# A nanobody against a DUF4404 domain-containing protein

## The helical surface

The nanobody (VHH) covered a helical surface on a DUF4404 domain-containing protein from Oceanospirillaceae. Two stretches of the target, far apart in sequence, formed this patch, which mixed small and hydrophobic side chains with polar and charged ones. All structures and binding changes here were predicted by computation, not measured.

Target: MTDLLAELEQTLAQLEIIRDSVAVPDAQLIRQISDLYDQQQRLLESEISAQTSQYQQAAQAMKEAAAKARSEAEAISDVAGLINTVASALEAVEGLLG

Starting nanobody: QVQLVESGGSLVQPGGSLRLSCAASGRTSSIGAMGWFRQAPGKEREFVAAINLINGETNYADSAKGRFTLSRDNTKNTVYLQMNSLKPDDTAVYYCAAGSYFFKNWDESRVKYWGQGTQVTVSS

Backbone model:
């Protein structure tokens, strides 16, 4: 079972490594980190069932974002793809939070 | 919520020029990109141009490159599409679009807000 909050925390951790590894981080990446922190707080303040398909879809999208972020943190090669993958996760969680 | 209002659509002769405007209002801090799509009769809506509201980076569809220029005002709440060397094939309803992030491959799934559309007609 994929834990949305755990995957979101992992995504944040890896994005912060990427942000800190370059002199001038991508401004959209910086905004995504802020948006993920906002979603994390809103998820902690909510009671959402993990058994819904919408939750599972958001958790899977965040798992994919965490995997891409971890890969990029090891060797930055595709920041545009990272931004796309994280955007998809953000959109899925935003749909869940309503 | 963000509202987008287009203006500037008109009838022009081939070879002519036209400038479209789109003004964003509401919670504009939630958008990071604006741009234009267009829809000709009987066709699917297609990407024309987009601009990164943070750093000014632009991207254009192949059909627009070299003829259209997308720019923004100092407030980043209004974007302009300058269209030069217009052709009958450019006839369409032009829609302003806004989203949270800028992408070089901006498709409709990334658009969060749409304007009402403004008609551009290039008579042959």
């Amino acid at each position: 079972m994929t834990d949305l909050l755990a995957e979101l925390e992992q995504t944040l951790a890896q994005l912060e490594i990427i942000r800190d590894s370059v002199a001038v981080p991508d401004a959209q990446l910086i905004r995504q980190i802020s948006d993920l922190y906002d979603q994390q707080q809103r998820l902690l303040e909510s009671e959402i069932s993990a058994q819904t398909s919408q939750y599972q879809q958001a958790a899977q999208a965040m798992k994919e974002a965490a995997a891409k972020a971890r890969s990029e943190a090891e060797a930055i090669s595709d920041v545009a793809g990272l931004i796309n993958t994280v955007a998809s996760a953000l959109e899925a969680v935003e749909g869940l939070l309503g | 919520q963000v509202q987008l209002v287009e203006s500037g659509g008109s009838l022009v002769q081939p070879g002519g020029s036209l400038r479209l405007s789109c003004a964003a209002s509401g919670r504009t801090s939630s958008i990071g990109a604006m741009g234009w799509f267009r829809q000709a009769p009987g066709k699917e809506r297609e990407f024309v141009a987009a601009i990164n509201l943070i750093n000014g980076e632009t991207n254009y569809a192949d059909s627009a490159k070299g003829r259209f220029t997308l720019s923004r005002d100092n407030t980043k709440n209004t974007v302009y599409l300058q269209m030069n060397s217009l052709k009958p094939d450019d006839t369409a309803v032009y829609y302003c679009a806004a989203g949270s992030y800028f992408f070089k491959n901006w498709d409709e799934s990334r658009v969060k807000y749409w304007g009402q559309g403004t008609q551009v007609t290039v008579s042959s």

Residues are numbered sequentially along each chain, not by an antibody scheme. At the start, the binder's Ile54 in CDR2 rested against target Ala27, and CDR3 supplied the other main contacts. Mutations always refer to the binder, and each step was built on and compared with the best design so far.

## CDR1 and the CDR3 aromatics

Step 1 made I31W in CDR1, where the isoleucine only grazed target Arg31. The variant's predicted binding was weaker than that of the starting design. It had no reliable pose, so the cause was unclear, though tryptophan may have been too bulky for this edge position.

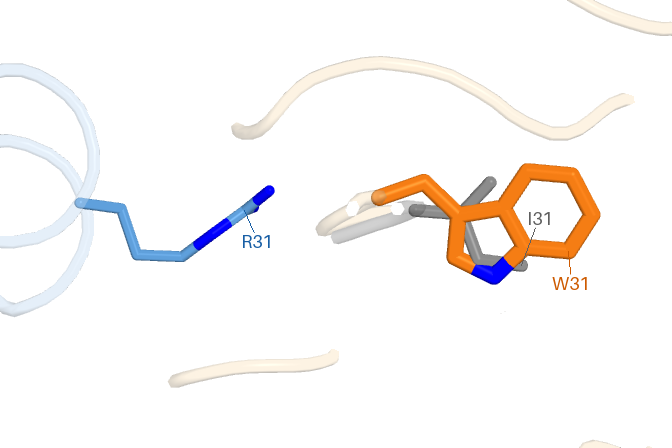
I31W laid onto the earlier pose near target Arg31, with the old side chain gray, the new one orange and target residues blue. Only one of the repeated predictions is pictured each time, with dashes for its possible hydrogen bonds; only those that persist from model to model count as bonds in the text.

Step 2 made K104Y, replacing a CDR3 lysine with no steady hold on the target. Predicted binding held. The tyrosine's placement was uncertain, and the mutation was not kept.

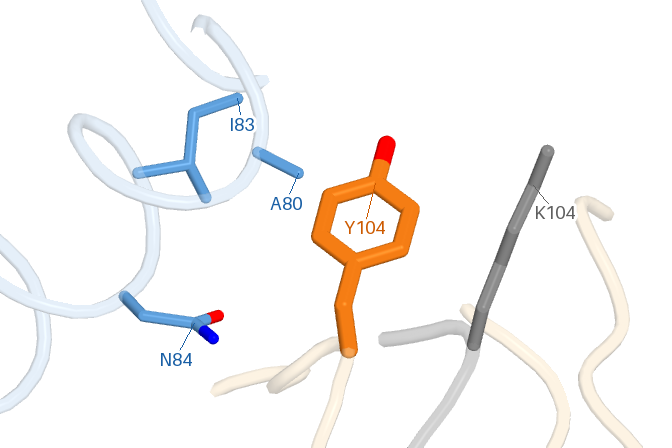
K104Y with target Ala80, Ile83 and Asn84.

Step 3 paired F102Y with F103Q. The backbone of Phe102 had hydrogen-bonded to target Gln28, and Phe103 had lain against target Asn84 and Ala87. The prediction was a worse binder, with no settled pose. Losing the ring at 103 may have cost nonpolar contact, but neither mutation was isolated.

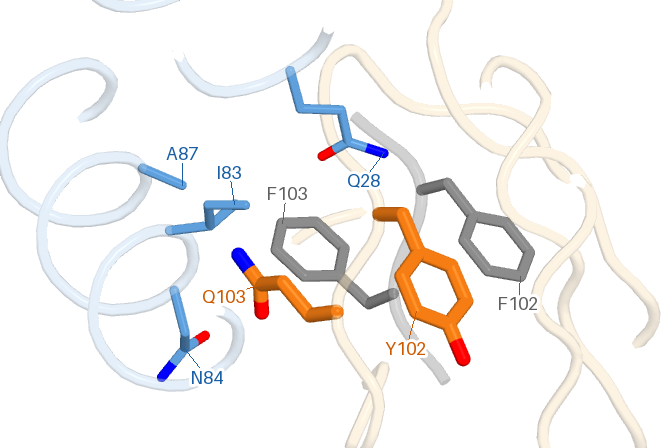
F102Y and F103Q with target Gln28, Ile83, Asn84 and Ala87.

Step 4 combined S100A, at a residue whose backbone bonded to target Arg31, with F103L, at the ring beside target Asn84 and Ala87. The pair was expected to leave the binder holding less tightly, and its pose was unresolved. Leucine is hydrophobic but not flat, so ring shape may have mattered, although S100A could also have contributed.

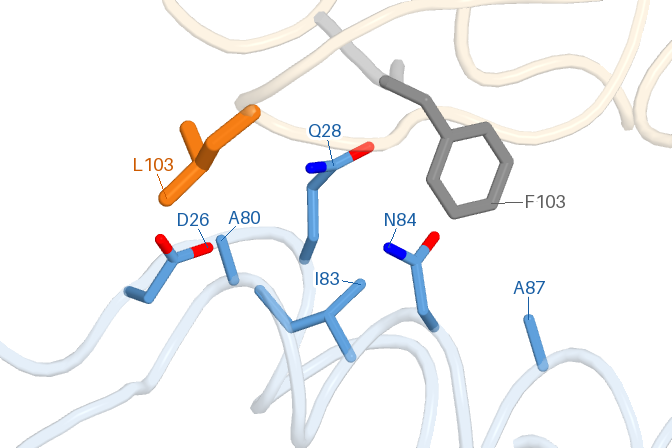
F103L laid onto the earlier pose, with target Gln28, Ile83, Asn84 and Ala87 among the residues drawn.

Step 5 made S29A and S30H, at two CDR1 serines that merely brushed target Arg31. The predicted effect was neither stronger nor weaker binding. No dependable pose emerged, but the result suited their peripheral location, and the serines stayed.

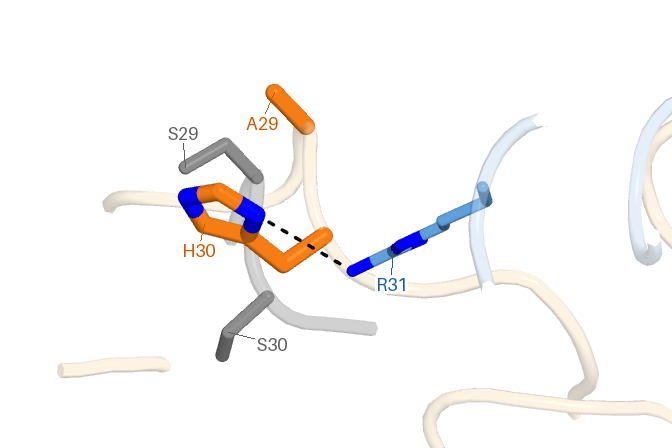
S29A and S30H near target Arg31.

Step 6 joined I31E, at the fringe near target Arg31, with Y101Q. Tyr101 had contacted target Gln28, Gln32, Ala87 and Leu90 and hydrogen-bonded to Asp35. Modelled binding was weaker than that of the best design so far, and the variant could not be placed with confidence. Removing a ring that bridged both target stretches was a plausible cause, though not separable from I31E.

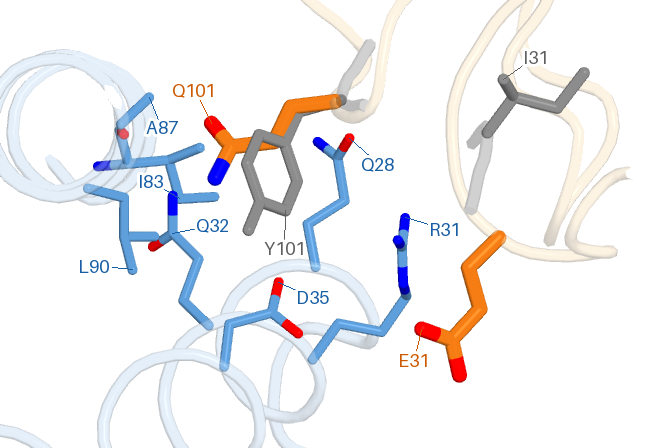
I31E and Y101Q laid onto the earlier pose, with target Arg31, Asp35, Ala87 and Leu90 among the residues drawn.

## CDR2 and the span from target Gln28 to Glu91

Step 7 made I54L, F102W and K104Y. Ile54 had touched target Ala27, Phe102 had bonded to target Gln28 through its backbone, and Lys104 had lacked a steady partner. Predicted binding improved greatly, and all three were carried forward.

The pose shifted. Leu54 now met target Arg31, Trp102 lay against target Gln28, and Tyr104 covered target Ala80 and Ile83, with a backbone hydrogen bond to Asn84. The binder's Asn52 gained a hydrogen bond to Gln28. Its Tyr101 left Gln32 and Asp35 to contact Glu91 and bond to Glu94, while its Ser100 lost the bond to Arg31. The added aromatic surface probably suited the new pose. K104Y alone had made no difference, so any benefit from it apparently depended on the accompanying mutations.

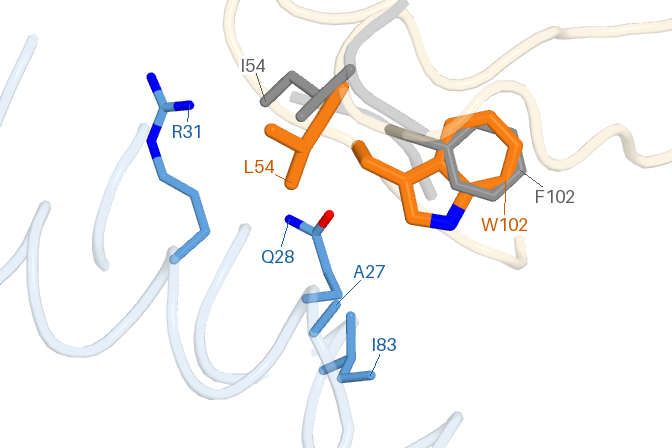
I54L and F102W with target Ala27, Gln28, Arg31 and Ile83, the old binder laid onto the new pose.

Step 8 made F103Y and R110K. Phe103 now sat against target Asn84, Ala87 and Ser88, while Arg110 only skimmed target Ser88 and Glu91. The prediction was a much better binder, and both mutations were kept. Tyr103 retained contact with Ala87 and Ser88 and added hydrogen bonds to Glu91 and the Ala87 backbone, whereas Lys110 hardly reached Glu91. The new hydroxyl was the likelier source of the gain, though it was not tested separately.

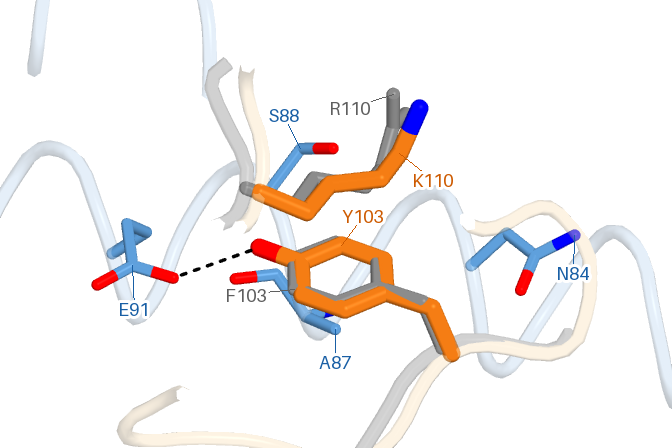
F103Y and R110K with target Asn84, Ala87, Ser88 and Glu91.

## Along the CDR3 loop

Step 9 made G99A, at a glycine without steady target contact. The mutation was expected to leave the binder holding less tightly. Alanine found no partner either, and the bond from Tyr103 to target Glu91 disappeared. Glycine may have permitted a loop shape that aimed the tyrosine well.

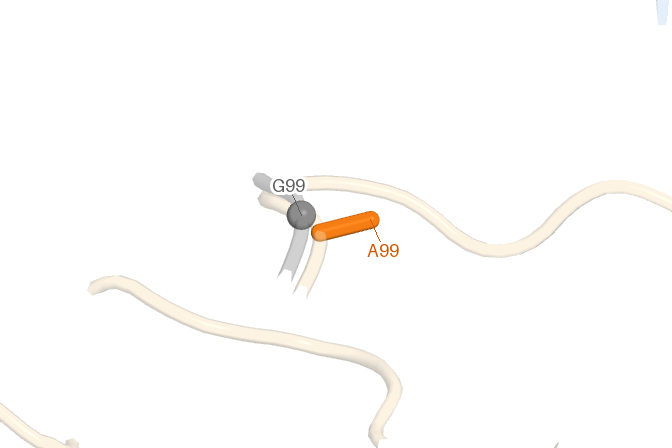
G99A, with no target residue close enough to be drawn.

Step 10 made W102Y, at the ring lying against target Gln28. The predicted effect was much weaker binding. Tyr102 held Gln28 through a backbone hydrogen bond instead, and new contacts from the binder's Leu54, Ser100 and Tyr101 to target Gln28 or Arg31 did not compensate. Tryptophan's broader face probably mattered.

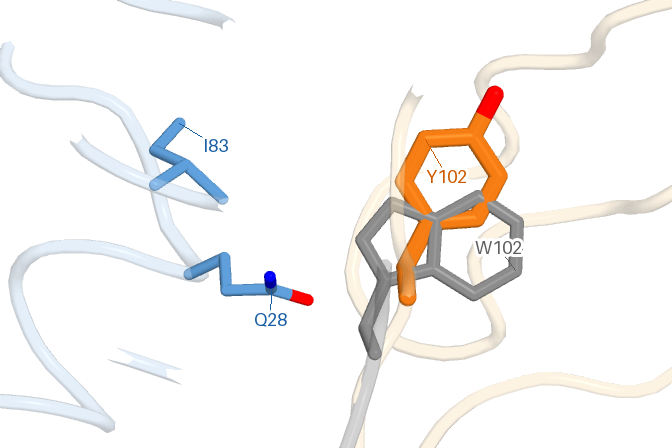
W102Y with target Gln28 and Ile83.

Step 11 made Y103V, removing the tyrosine that touched target Ala87 and Ser88 and bonded to Glu91 and the Ala87 backbone. Modelled binding was far weaker than that of the best design so far, with no trustworthy pose. Short, nonpolar valine presumably replaced neither the ring nor its hydroxyl.

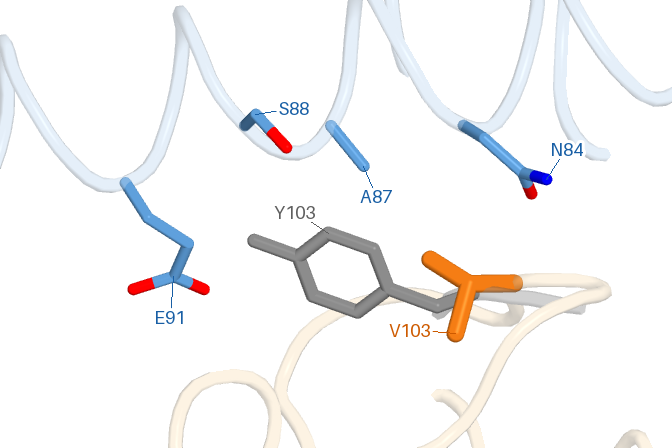
Y103V with target Asn84, Ala87, Ser88 and Glu91.

Step 12 combined G99A, S100L and W102F. Gly99 had no steady contact, Ser100 grazed target Glu91, and Trp102 leaned on target Gln28. Predicted binding worsened sharply. Ala99 still lacked a partner, Leu100 brushed target Arg31 and Glu91, and Phe102 made a backbone bond to Gln28. Tyr101 regained its bond to target Asp35. G99A had already hurt alone, and the smaller ring at 102 probably added to the loss.

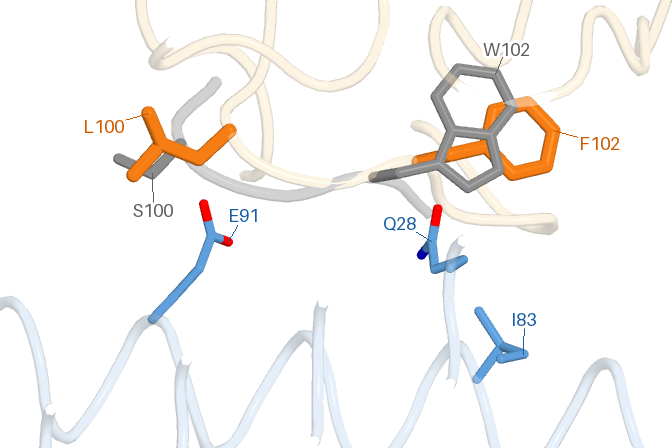
S100L and W102F with target Gln28, Ile83 and Glu91.

Step 13 made W102F, Y103L and Y104F, altering the rings that met target Gln28, Ala87 to Glu91, and Ala80 to Asn84, respectively. The prediction was a much worse binder. The pose moved, and Phe102 bonded to Gln28 through its backbone. Leu103 and Phe104 still touched the target, but without the tyrosines' hydrogen bonds, and Asn52 lost its bond to Gln28. Hydrophobic contact alone seemed insufficient, though no single mutation could be blamed.

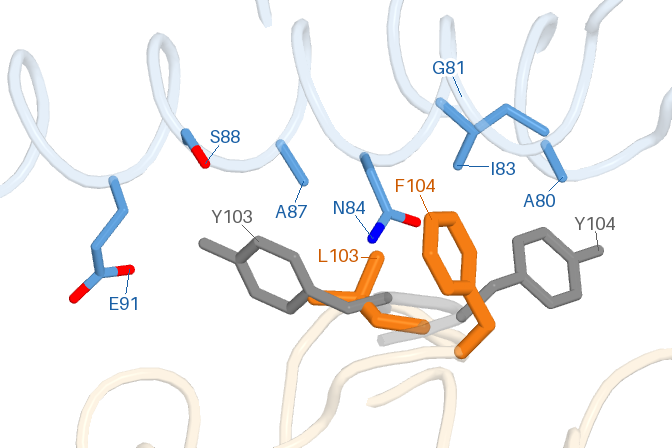
Y103L and Y104F with target residues including Ala80, Asn84, Ala87 and Glu91.

Step 14 made S100L alone, at the serine just touching target Glu91. The mutation was expected to leave the binder holding more tightly, and it was carried forward. Leu100 only skimmed target Glu91 and Glu94, so the contacts did not explain the gain. The result did suggest that the loss in step 12 came from the other mutations.

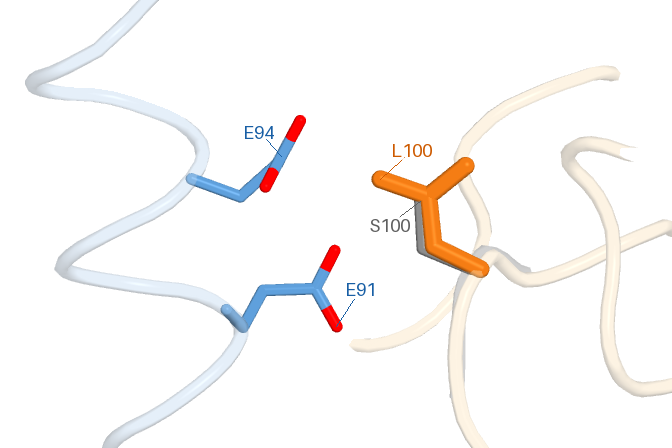
S100L with target Glu91 and Glu94.

## Where CDR2 and CDR3 meet the helices

Step 15 made L54E, Y101S and Y104V. Leu54 had rested against target Ala27 and Arg31, Tyr101 had touched target Leu90 and Glu91 and bonded to Glu94, and Tyr104 had covered target Ala80 and Ile83. The predicted effect was far weaker binding, with no clear pose. Losing two rings and charging a hydrophobic position probably removed too much nonpolar contact.

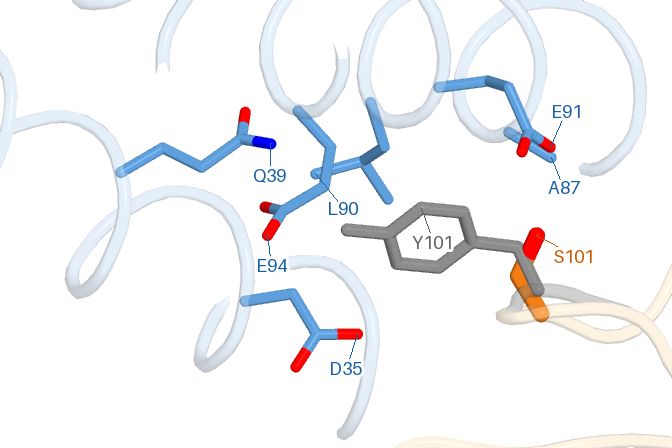
Y101S laid onto the earlier pose, with target Leu90, Glu91 and Glu94 among the residues drawn.

Step 16 made N52Q, Y103F and Y104D. The old residues had hydrogen-bonded to target Gln28, to Ala87 and Glu91, and to Asn84, respectively. Modelled binding was much weaker than that of the best design so far, and the pose was undetermined. Possible causes included the longer amide at 52, the missing hydroxyl at 103 and a charge where a ring had covered target Ala80 and Ile83.

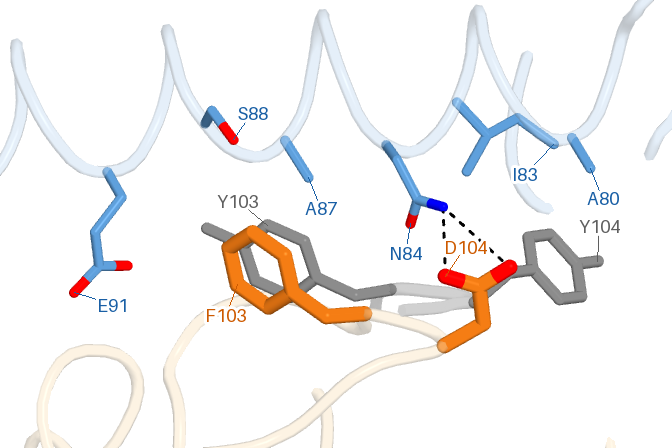
Y103F and Y104D with target residues including Ala80, Ile83, Ala87 and Glu91.

Step 17 made L54F, L100M and Y103D. Leu54 had contacted target Ala27 and Arg31, Leu100 had grazed target Glu91 and Glu94, and Tyr103 had bonded to target Ala87 and Glu91. Predicted binding worsened greatly. In a shifted pose, Phe54 also reached Gln28 and Met100 made a backbone bond to Arg31, but Asp103 scarcely touched Asn84. The binder's Asn52 and Trp102 lost their hold on Gln28, and its Tyr101 traded Glu94 for Asp35. Repulsion between Asp103 and target Glu91 may have contributed.

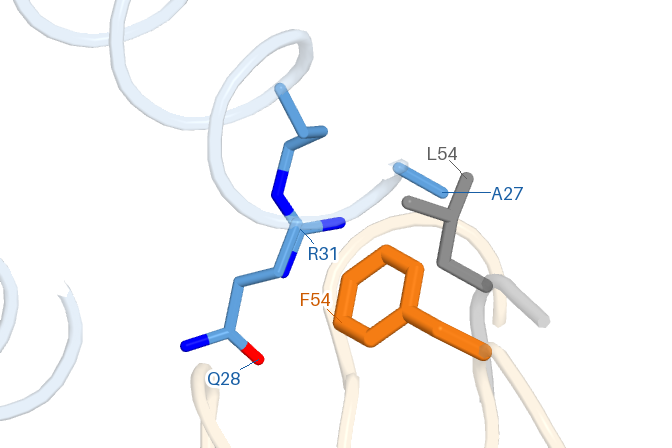
L54F with target Ala27, Gln28 and Arg31.

Step 18 made W102H, at the ring against target Gln28. The prediction was a far worse binder. His102 still touched Gln28, and the binder's Asn105 gained a bond to target Asn84, but Tyr101 lost its bond to target Glu94. As with tyrosine, a smaller ring apparently could not stand in for tryptophan.

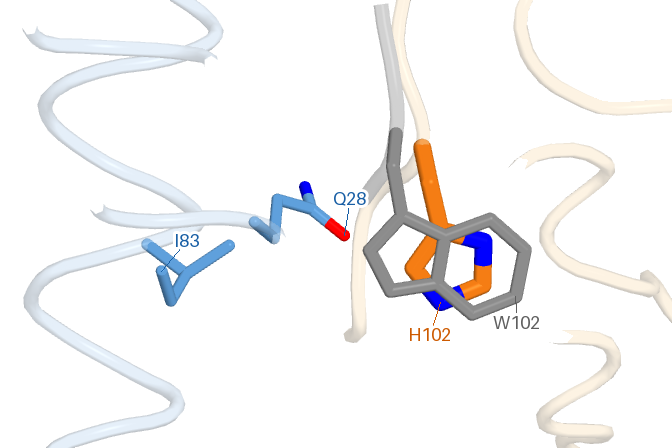
W102H with target Gln28 and Ile83.

## The complete interface

The best design overall came from step 14 and carried I54L, S100L, F102W, F103Y, K104Y and R110K. Its interface was modelled with confidence, and its predicted binding was far stronger than at the start.

Final nanobody: QVQLVESGGSLVQPGGSLRLSCAASGRTSSIGAMGWFRQAPGKEREFVAAINLLNGETNYADSAKGRFTLSRDNTKNTVYLQMNSLKPDDTAVYYCAAGLYWYYNWDESKVKYWGQGTQVTVSS

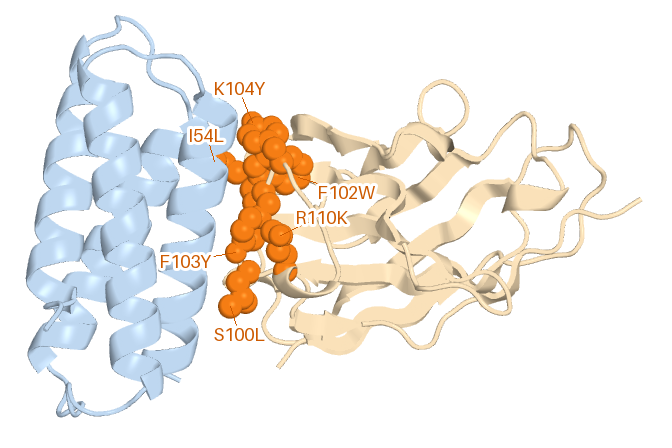
The final complex, with the target pale blue, the binder pale orange and side chains that differ from the start as orange spheres.

## What the target wants

The predictions favored a run of CDR3 aromatics spanning both target stretches. Tyr101 met target Leu90 and Glu91 and bonded to Glu94, while Trp102 laid a large ring against Gln28. Tyr103 paired ring contact at target Ala87 and Ser88 with hydrogen bonds to Glu91 and the Ala87 backbone. Tyr104 covered target Ala80 and Ile83 and bonded to Asn84 through its backbone. Support came from the binder's Asn52 at Gln28, Leu54 at Ala27 and Arg31, and Asn105 at Asn84. Glycine was preferred to alanine at binder position 99, and leucine to serine at 100.

The predictions disfavored smaller rings at 102, loss of the tyrosine at 103, and tryptophan at binder position 31. Small or acidic replacements for the other tyrosines and Leu54 also fared poorly, though only in combinations. Extra contacts with target Arg31 or Asp35 did not make up for disturbing the aromatic run.